# Changing an antibody Fv against a MADS-box protein

The target is a MADS-box domain-containing protein from Euphyllophyta, possibly just one domain of it: MRGHSGTYASGTMVRRKIKIKRIENATTRQVTFSKRRGGLIKKAHDLSVLCDADVAVIIFSSKGKLFHFANPRI

The starting binder is an antibody Fv with a heavy chain (HC) and a light chain (LC): VH: QVQLVQSGAEVKKPGSSVKVSCKASGGSFSIHSIGWVRQAPGQGLEWVGSVIPLIGLTNYARKFQGRVTITADKSSNIAYMELTSLRFEDTAVYYCARAPQYISGGVSEVSLHGLDVWGQGTTVTVSS VL: QSALTQPPSASGSPGQSVTISCTGTYNENVEYGYFSWYQQHAGKVPKLMIFEDSKRPSGVPDRFSGSKSGNTASLTVSGLQAEDEADYYCSSYVSGTSTVVFGGGTKLTVL

Co-folded model of the target and the binder:
């Protein structure tokens, strides 16, 4: 069970709706990108396992890197 | 270590096409970004475009859009750059080069620039 | 095309330090990612000297250092040696277009 920071505790947590807006501070934007990228890929992996789905994720960073995940079937 | 070996020099007429090959030996490049960079005589380096063979993705510099096609054959470890409608100013040495990649936790991290391995270059001369 | 501006030349005496700048044009549609630096001796293929703004590949001496502030990257060559005489190019990723750009190059002369 994960800790609390955008967390998935032992029950469903409903976050207050947040206006999605570009993060202007470059350092904060990079830290957030790394954290959110990790969470997105974990959710993609979970979806592939839980629901027997074929999932691929391709993420381009503004720094000049590509992050690629696909379940083995693809 | 991995080496990139390019096809030989070409002499072409204006309006024709050229296709340059780039073969990796001593390793695979299918999981890397493969870039093409040219250098006209006495001039600087100019990025032409790239391919990421793993996902079949290409990107081209705006000035070459519509005239360049970059492809890769993953099974043979060969990348190609074809440039059409050749002009005198296309006379240059054309390099292929590889950017690094890393795999961590089932995730492939592909660098899109920072070219660490270079081919020997292919001289293309456009003359009448 | 590219808005990476380098001085066309730079010089220093053996043992001195030289800094080569590489400045990207500020534009609302252009965002520069990581910078890299290449060395090219006459008649040779380019060699990667700095990547990800400040990192050195294995085999590059620590007298080559890179830094970045805003859209300006800098290559500093300390303890100049005769073999450092070469052309130096900066390069960067442009996220808005998913492209790569090179600066115009700097000819470094060791006096």
């Amino acid at each position: 069970m994960r800790g609390h920071s955008g967390t998935y505790a032992s029950g469903t947590m409903v976050r207050r709706k947040i206006k999605i807006k570009r993060i202007e501070n470059a350092t904060t934007r990079q830290v957030t990108f790394s954290k959110r990228r990790g969470g997105l890929i974990k959710k993609a992996h979970d979806l592939s396992v839980l629901c027997d789905a074929d999932v691929a994720v391709i993420i381009f960073s503004s720094k000049g890197k590509l992050f690629h995940f696909a379940n083995p079937r693809i | 270590q991995v080496q990139l070996v390019q096809s030989g020099a070409e002499v072409k007429k204006p309006g024709s096409s050229v296709k340059v090959s780039c073969k990796a030996s001593g390793g695979s490049f299918s999981i890397h970004s493969i870039g093409w960079v040219r250098q006209a005589p006495g001039q600087g380096l100019e990025w032409v475009g790239s391919v990421i063979p793993l996902i079949g993705l290409t990107n081209y510099a705006r000035k070459f859009q519509g005239r360049v096609t970059i492809t890769a054959d993953k099974s043979s470890n060969i990348a190609y750059m074809e440039l059409t409608s050749l002009r005198f100013e296309d006379t240059a040495v054309y390099y292929c080069a590889r950017a690094p990649q890393y795999i961590s936790g089932g995730v492939s991290e592909v660098s899109l620039h920072g070219l660490d391995v270079w081919g020997q270059g292919t001289t293309v001369t456009v003359s009448s | 095309q590219s808005a990476l501006t380098q001085p066309p030349s730079a010089s220093g005496s053996p043992g001195q330090s030289v800094t080569i700048s590489c400045t990207g044009t500020y534009n609302e549609n252009v965002e520069y990612g990581y910078f890299s630096w290449y060395q090219q001796h006459a008649g040779k293929v380019p060699k990667l000297m700095i990547f990800e703004d400040s990192k050195r590949p294995s085999g590059v001496p620590d007298r080559f250092s890179g830094s970045k502030s805003g859209n300006t990257a800098s290559l500093t060559v300390s303890g100049l040696q005769a073999e450092d005489e070469a052309d130096y190019y900066c390069s960067s990723y442009v996220s808005g277009t998913s492209t790569v750009v090179f600066g115009g190059g700097t000819k470094l002369t060791v006096l």

Numbering runs sequentially along each chain, rather than following an antibody scheme. Every structure and binding outcome here is a model prediction, and experiments might show something different.

The site is mostly a set of target strands between I58 and A70, with a loop at S62 and K63 and a nearby helix supplying I41. CDR-H3 runs alongside it, with HC S108, V110 and L112 making backbone hydrogen bonds to target H68, L66 and G64, respectively. CDR-H2 lays hydrophobic side chains on target I58, F60 and H68, while the light chain covers the loop. HC E109 and LC E52 both form salt bridges with target K65.

Each mutant is made from, and compared with, the best design so far, called the parent.

Mutant 1. For binding to the target, HC L57->I + HC L112->N is predicted to be strongly detrimental. In the parent, both leucines rest against target F60, and HC L112 also touches target G64 and K65. The mutant cannot be placed reliably on the target, so its contacts are unknown. A polar amide is plausibly a poor partner for the phenyl ring, though either change could be responsible. Neither is kept.

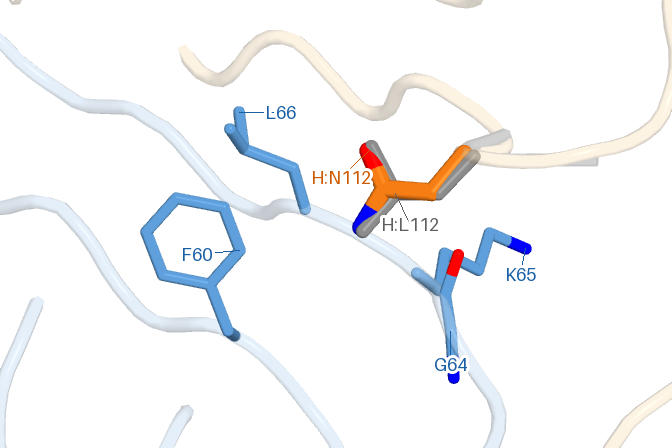
HC L112->N is shown with target F60, G64, K65 and L66, with the old side chain in gray, the new one in orange and target residues in blue. Each close-up shows one of several predicted models, with close polar atoms joined by dashes; the discussion ignores those that don't recur across predictions.

Mutant 2. HC V110->I + HC H113->D, applied to the parent, yields a binder predicted to be tighter. HC I110 keeps the valine's backbone hydrogen bond and packing with target L66, while HC D113, like the histidine, only grazes target G64. Isoleucine's extra carbon may fit more snugly against the leucine, but the contacts do not reveal which change helps. This mutant becomes the parent.

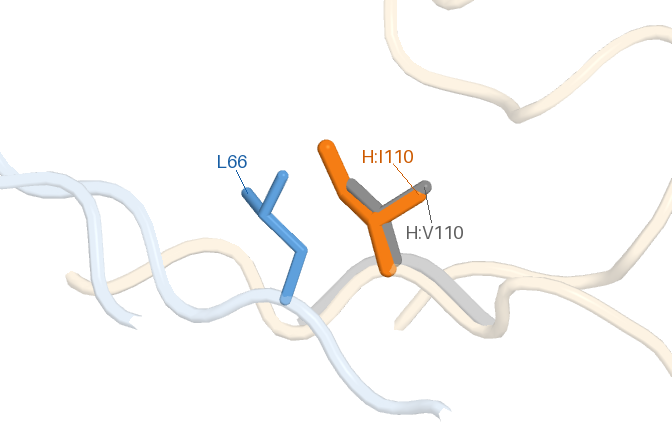
HC V110->I is shown beside target L66.

Mutant 3. The HC E109->Y + LC Y93->M mutant loses a great deal of predicted affinity. HC E109 normally pairs with target K65 and lies against F67, and LC Y93 in CDR-L3 covers target S62, K63 and G64. No dependable bound structure emerges. Tyrosine cannot replace glutamate's charge, and methionine lacks a broad ring, so either loss could matter. The parent stays.

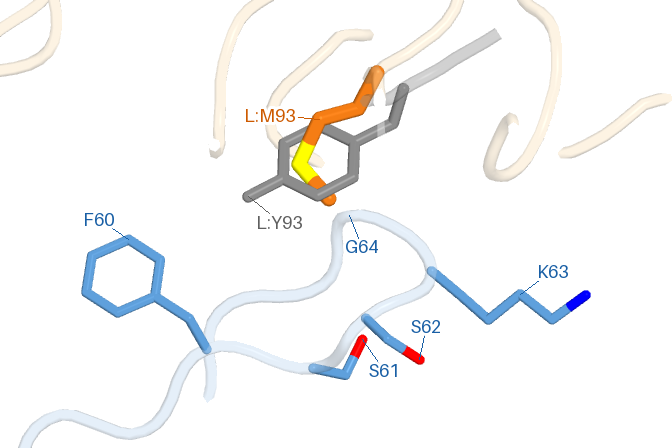
LC Y93->M is shown with target residues F60 through G64.

Mutant 4. The computed verdict on HC S108->T + LC S95->P is beneficial. HC T108 retains the backbone bond to target H68, and LC P95 sits against target S62 as the serine does. Elsewhere, LC E31 loses a salt bridge to target R29, so the contacts do not explain the gain. Threonine favors extended backbones and proline restricts motion, which might steady the two loops. Both changes are carried forward.

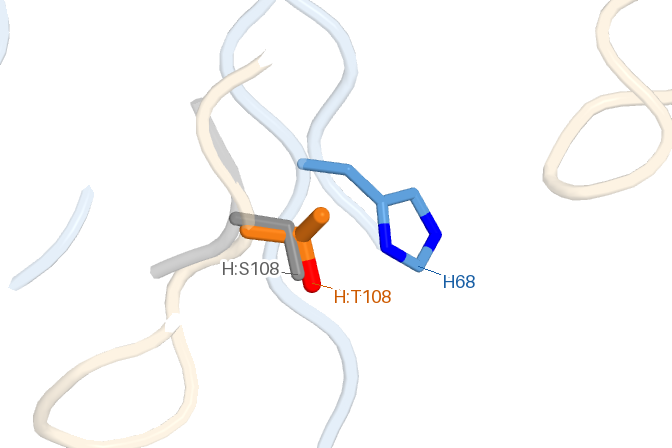
HC S108->T is shown next to target H68.

Mutant 5. Versus the parent, HC L54->I + HC T108->F is expected to be much the weaker binder. Both parent residues meet target H68, HC L54 by packing from CDR-H2 and HC T108 through its backbone. The mutant's placement is uncertain. A bulky ring might disturb the backbone pairing, but its effect cannot be separated from that of the isoleucine. Both changes are dropped.

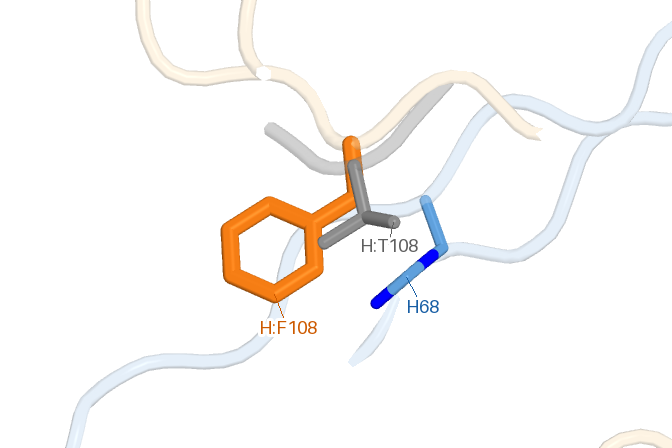
HC T108->F is shown with target H68.

Mutant 6. Carrying HC G106->A + HC L112->G, the Fv is predicted to bind far worse than the parent. HC A106 now rests on target F69, which the glycine only brushes, and HC I31 and I52 pick up target H68 and F60. However, HC G112 gives up the leucine's packing on target F60 and G64 and its backbone bond to G64. LC Y34 also loses its backbone bond to target K63, suggesting that removing the leucine loosens the grip around the whole loop. The parent is retained.

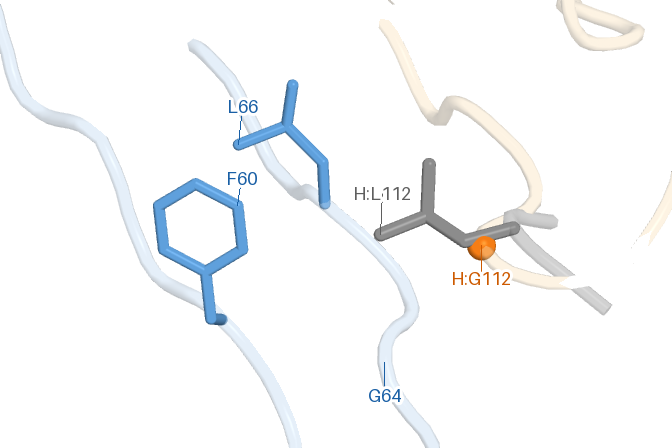
HC L112->G is shown with target F60, G64 and L66.

Mutant 7. For predicted binding, HC L54->Q + HC I110->P is severely detrimental. In the parent, HC L54 touches target H68, and HC I110 both packs against and hydrogen bonds to target L66. The mutant has no trustworthy bound arrangement. Proline lacks a backbone amide hydrogen and suits strand pairing poorly, a likely cause, although the polar glutamine may contribute. Neither change survives.

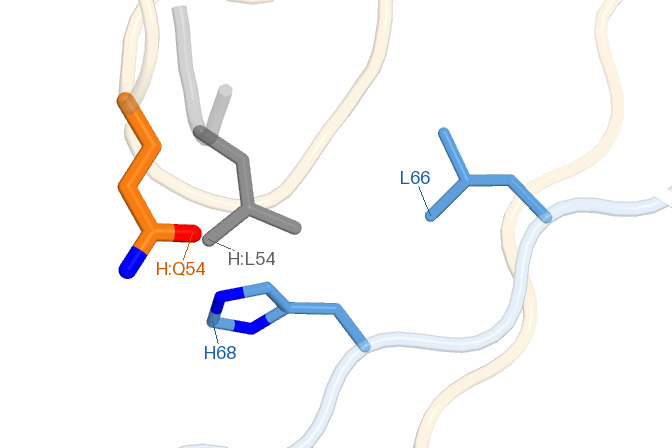
HC L54->Q is laid onto the parent's pose, with target L66 and H68 drawn.

Mutant 8. Applying HC L112->R + LC Y93->L yields a much looser binder in the model. The original residues converge on target G64, with HC L112 also reaching target F60 and LC Y93 reaching target K63. The new contacts cannot be established. Adding a charge beside a hydrophobic patch while removing an aromatic ring may weaken this corner from two sides. The parent stands.

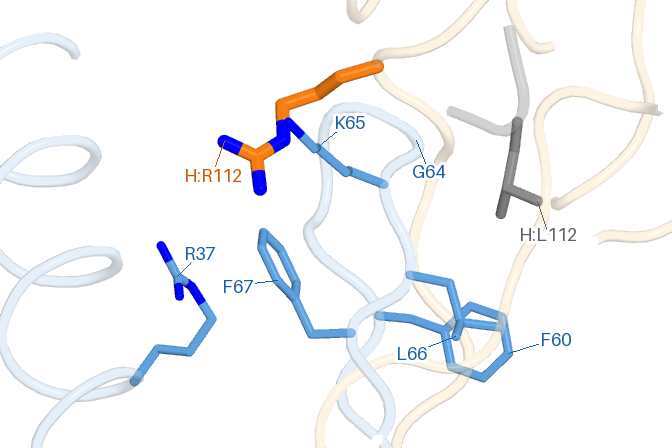
HC L112->R is laid onto the parent's pose, among target R37, F60 and G64 through F67.

Mutant 9. The HC G106->E + HC L112->K mutant suffers a large loss of computed affinity. HC G106 only skims target H68, F69 and A70 in the parent, whereas HC L112 is seated on target F60 and G64. No convincing complex is obtained. Both changes put charges near aromatic side chains, where shedding water could be costly. Both are discarded.

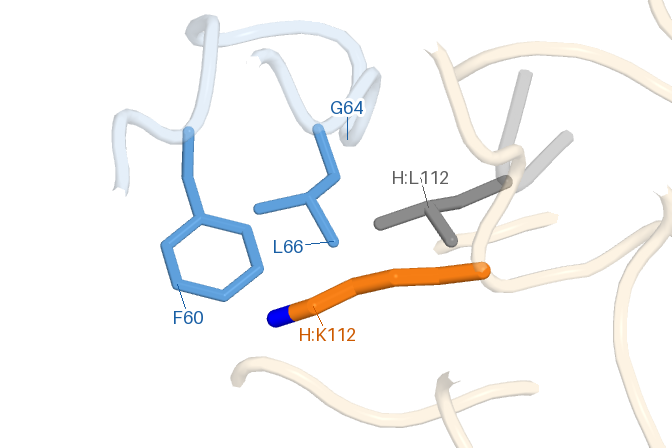
HC L112->K is shown with target F60, G64 and L66.

Mutant 10. For HC I55->L + HC L112->R, the predicted verdict is strongly detrimental. HC R112 keeps the leucine's packing on target F60 and G64, along with the backbone bond. In CDR-H2, HC L55 holds target I58 and L66 but loses the isoleucine's contact with F60, and HC L54 comes away from target H68. Arginine can evidently be accommodated, so the loss may reflect the cost of burying its charge, the thinner CDR-H2 packing, or both. The parent is unchanged.

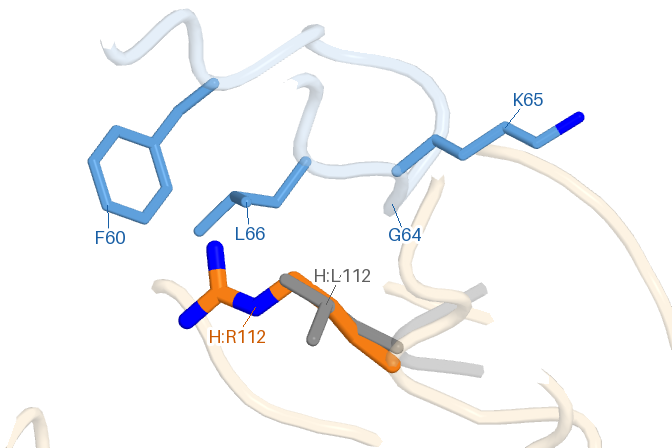
HC L112->R is shown with target F60, G64, K65 and L66.

Mutant 11. Against the parent, HC L54->S + HC I110->A is modelled as by far the weaker binder. HC S54 loses the leucine's hold on target H68, and HC A110 keeps the backbone bond to target L66 but no longer packs against it. HC I55 shifts from target I58 to H68, HC L112 loses its packing on target G64, and LC E31 regains its salt bridge to target R29. Backbone pairing seems to need hydrophobic side chains around it. Neither change is kept.

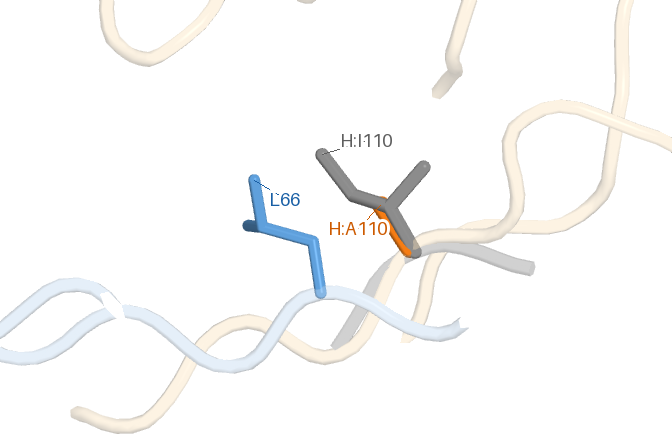
HC I110->A is shown beside target L66.

Mutant 12. With HC I34->D + LC N29->T, the Fv is predicted to bind better than the parent. These positions lie in CDR-H1 and CDR-L1, and neither touches the target consistently, before or after. Elsewhere, HC I31 gains packing on target L66 and H68, and HC I52 on target F60, while HC L54 slips back from target H68. The benefit is presumably indirect, perhaps through repositioned loops, and cannot be assigned to either change alone. This mutant becomes the parent.

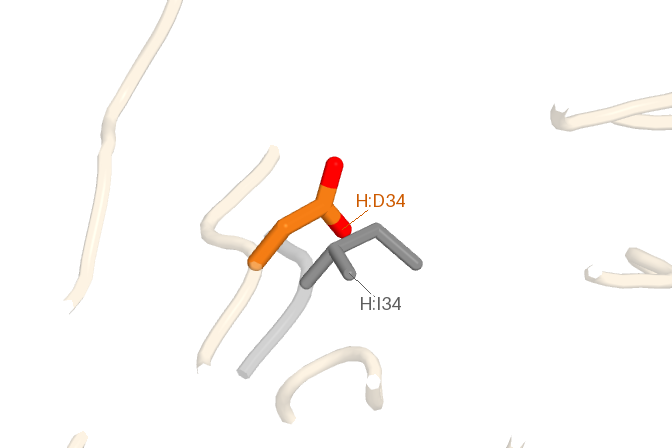
HC I34->D is shown with no target residue near enough to draw.

Mutant 13. HC I110->Y + LC Y34->M is computed to be highly detrimental to binding. HC Y110 preserves the packing and backbone bond with target L66. LC M34 does the same with target K63 and also reaches K65. HC I31 loses target L66, while HC L54 recovers target H68. Such modest shifts do not account for so large a drop, though a poorer fit of either side chain might. The parent stays.

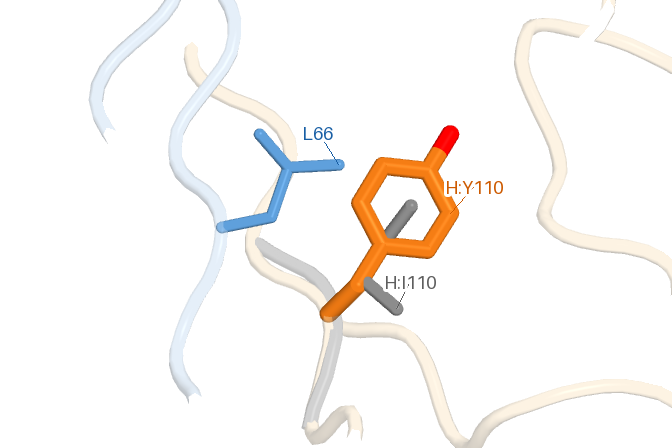
HC I110->Y is shown next to target L66.

Mutant 14. Introducing HC L54->Y + HC L112->F yields a binder expected to be looser. HC Y54 lies against target H68, which the leucine now hardly reaches. HC F112 keeps the contacts with target F60 and G64 and adds L66. LC E31 also regains target R29, and LC Y93 regains target S62. The added contacts leave the loss unexplained, although larger rings could bring strain along with them. The changes are not carried forward.

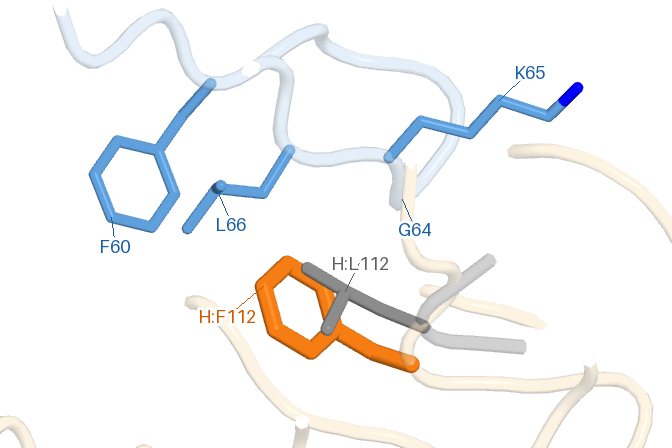
HC L112->F is shown with target F60, G64, K65 and L66.

Mutant 15. The HC G106->P + LC K55->F mutant roughly keeps the parent's predicted affinity. HC P106 settles against target F69, where glycine makes only glancing contact. In CDR-L2, LC F55 removes a positive charge near target K65 but finds no lasting contact of its own. Both changes look chemically helpful, so their effects may be small or offset by other costs. The parent is retained.

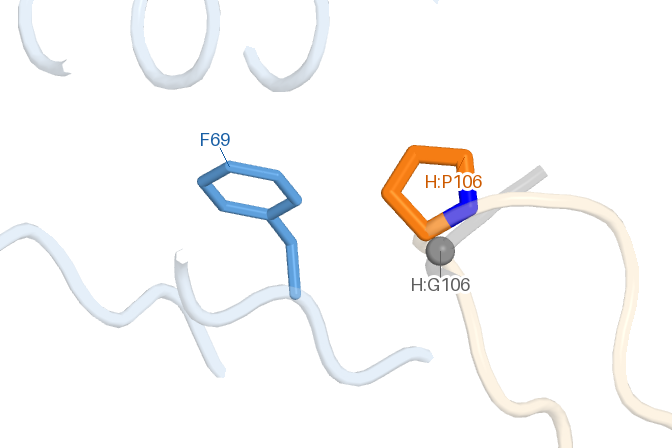
HC G106->P is shown beside target F69.

The best design overall is mutant 12, predicted to bind far better than the start, with a confidently modelled interface. It carries HC I34->D + HC S108->T + HC V110->I + HC H113->D + LC N29->T + LC S95->P.

Its sequence is: VH: QVQLVQSGAEVKKPGSSVKVSCKASGGSFSIHSDGWVRQAPGQGLEWVGSVIPLIGLTNYARKFQGRVTITADKSSNIAYMELTSLRFEDTAVYYCARAPQYISGGVTEISLDGLDVWGQGTTVTVSS VL: QSALTQPPSASGSPGQSVTISCTGTYNETVEYGYFSWYQQHAGKVPKLMIFEDSKRPSGVPDRFSGSKSGNTASLTVSGLQAEDEADYYCSSYVPGTSTVVFGGGTKLTVL

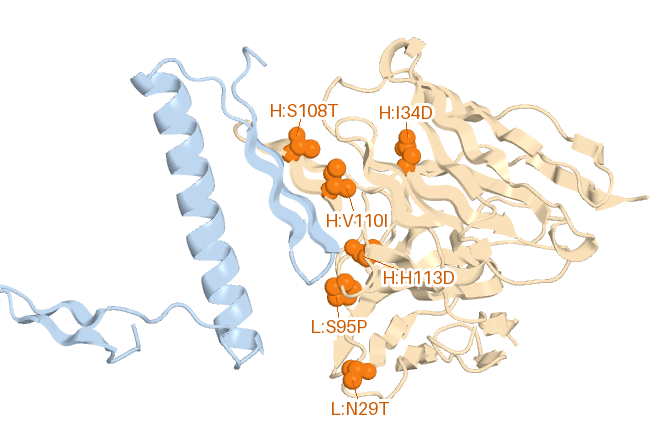
The whole final complex is shown with the target in pale blue, the binder in pale orange and the side chains that differ from the start as orange spheres.

For this target, the predictions favor a CDR-H3 that pairs its backbone with target G64, L66 and H68 and supports that pairing with medium-sized side chains. That means threonine at HC 108, isoleucine at HC 110 against target L66, and leucine at HC 112 against target F60. Around this core, they favor aliphatic residues at HC 31, 52, 55, 57 and 107 over the hydrophobic surface, and glutamates at HC 109 and LC 52 facing target K65. Tyrosines at LC 34 and 93, with proline at LC 95, cover the target loop. Residues off the interface also deserve attention, since HC D34 with LC T29 improves predicted binding without steady contact.

Because every change is tested in a pair, the warnings for single positions are inferences. The predictions argue most consistently against replacing HC L112, where polar, charged and glycine substitutions all accompany large losses and phenylalanine a smaller one. They also disfavor proline, alanine or tyrosine at HC 110, a bulky ring at HC 108, and giving up HC E109 or either of those light-chain tyrosines. No replacement of HC L54 appears in an improved design. Overall, they favor modest adjustments that preserve the backbone pairing over larger side chains that merely add contacts.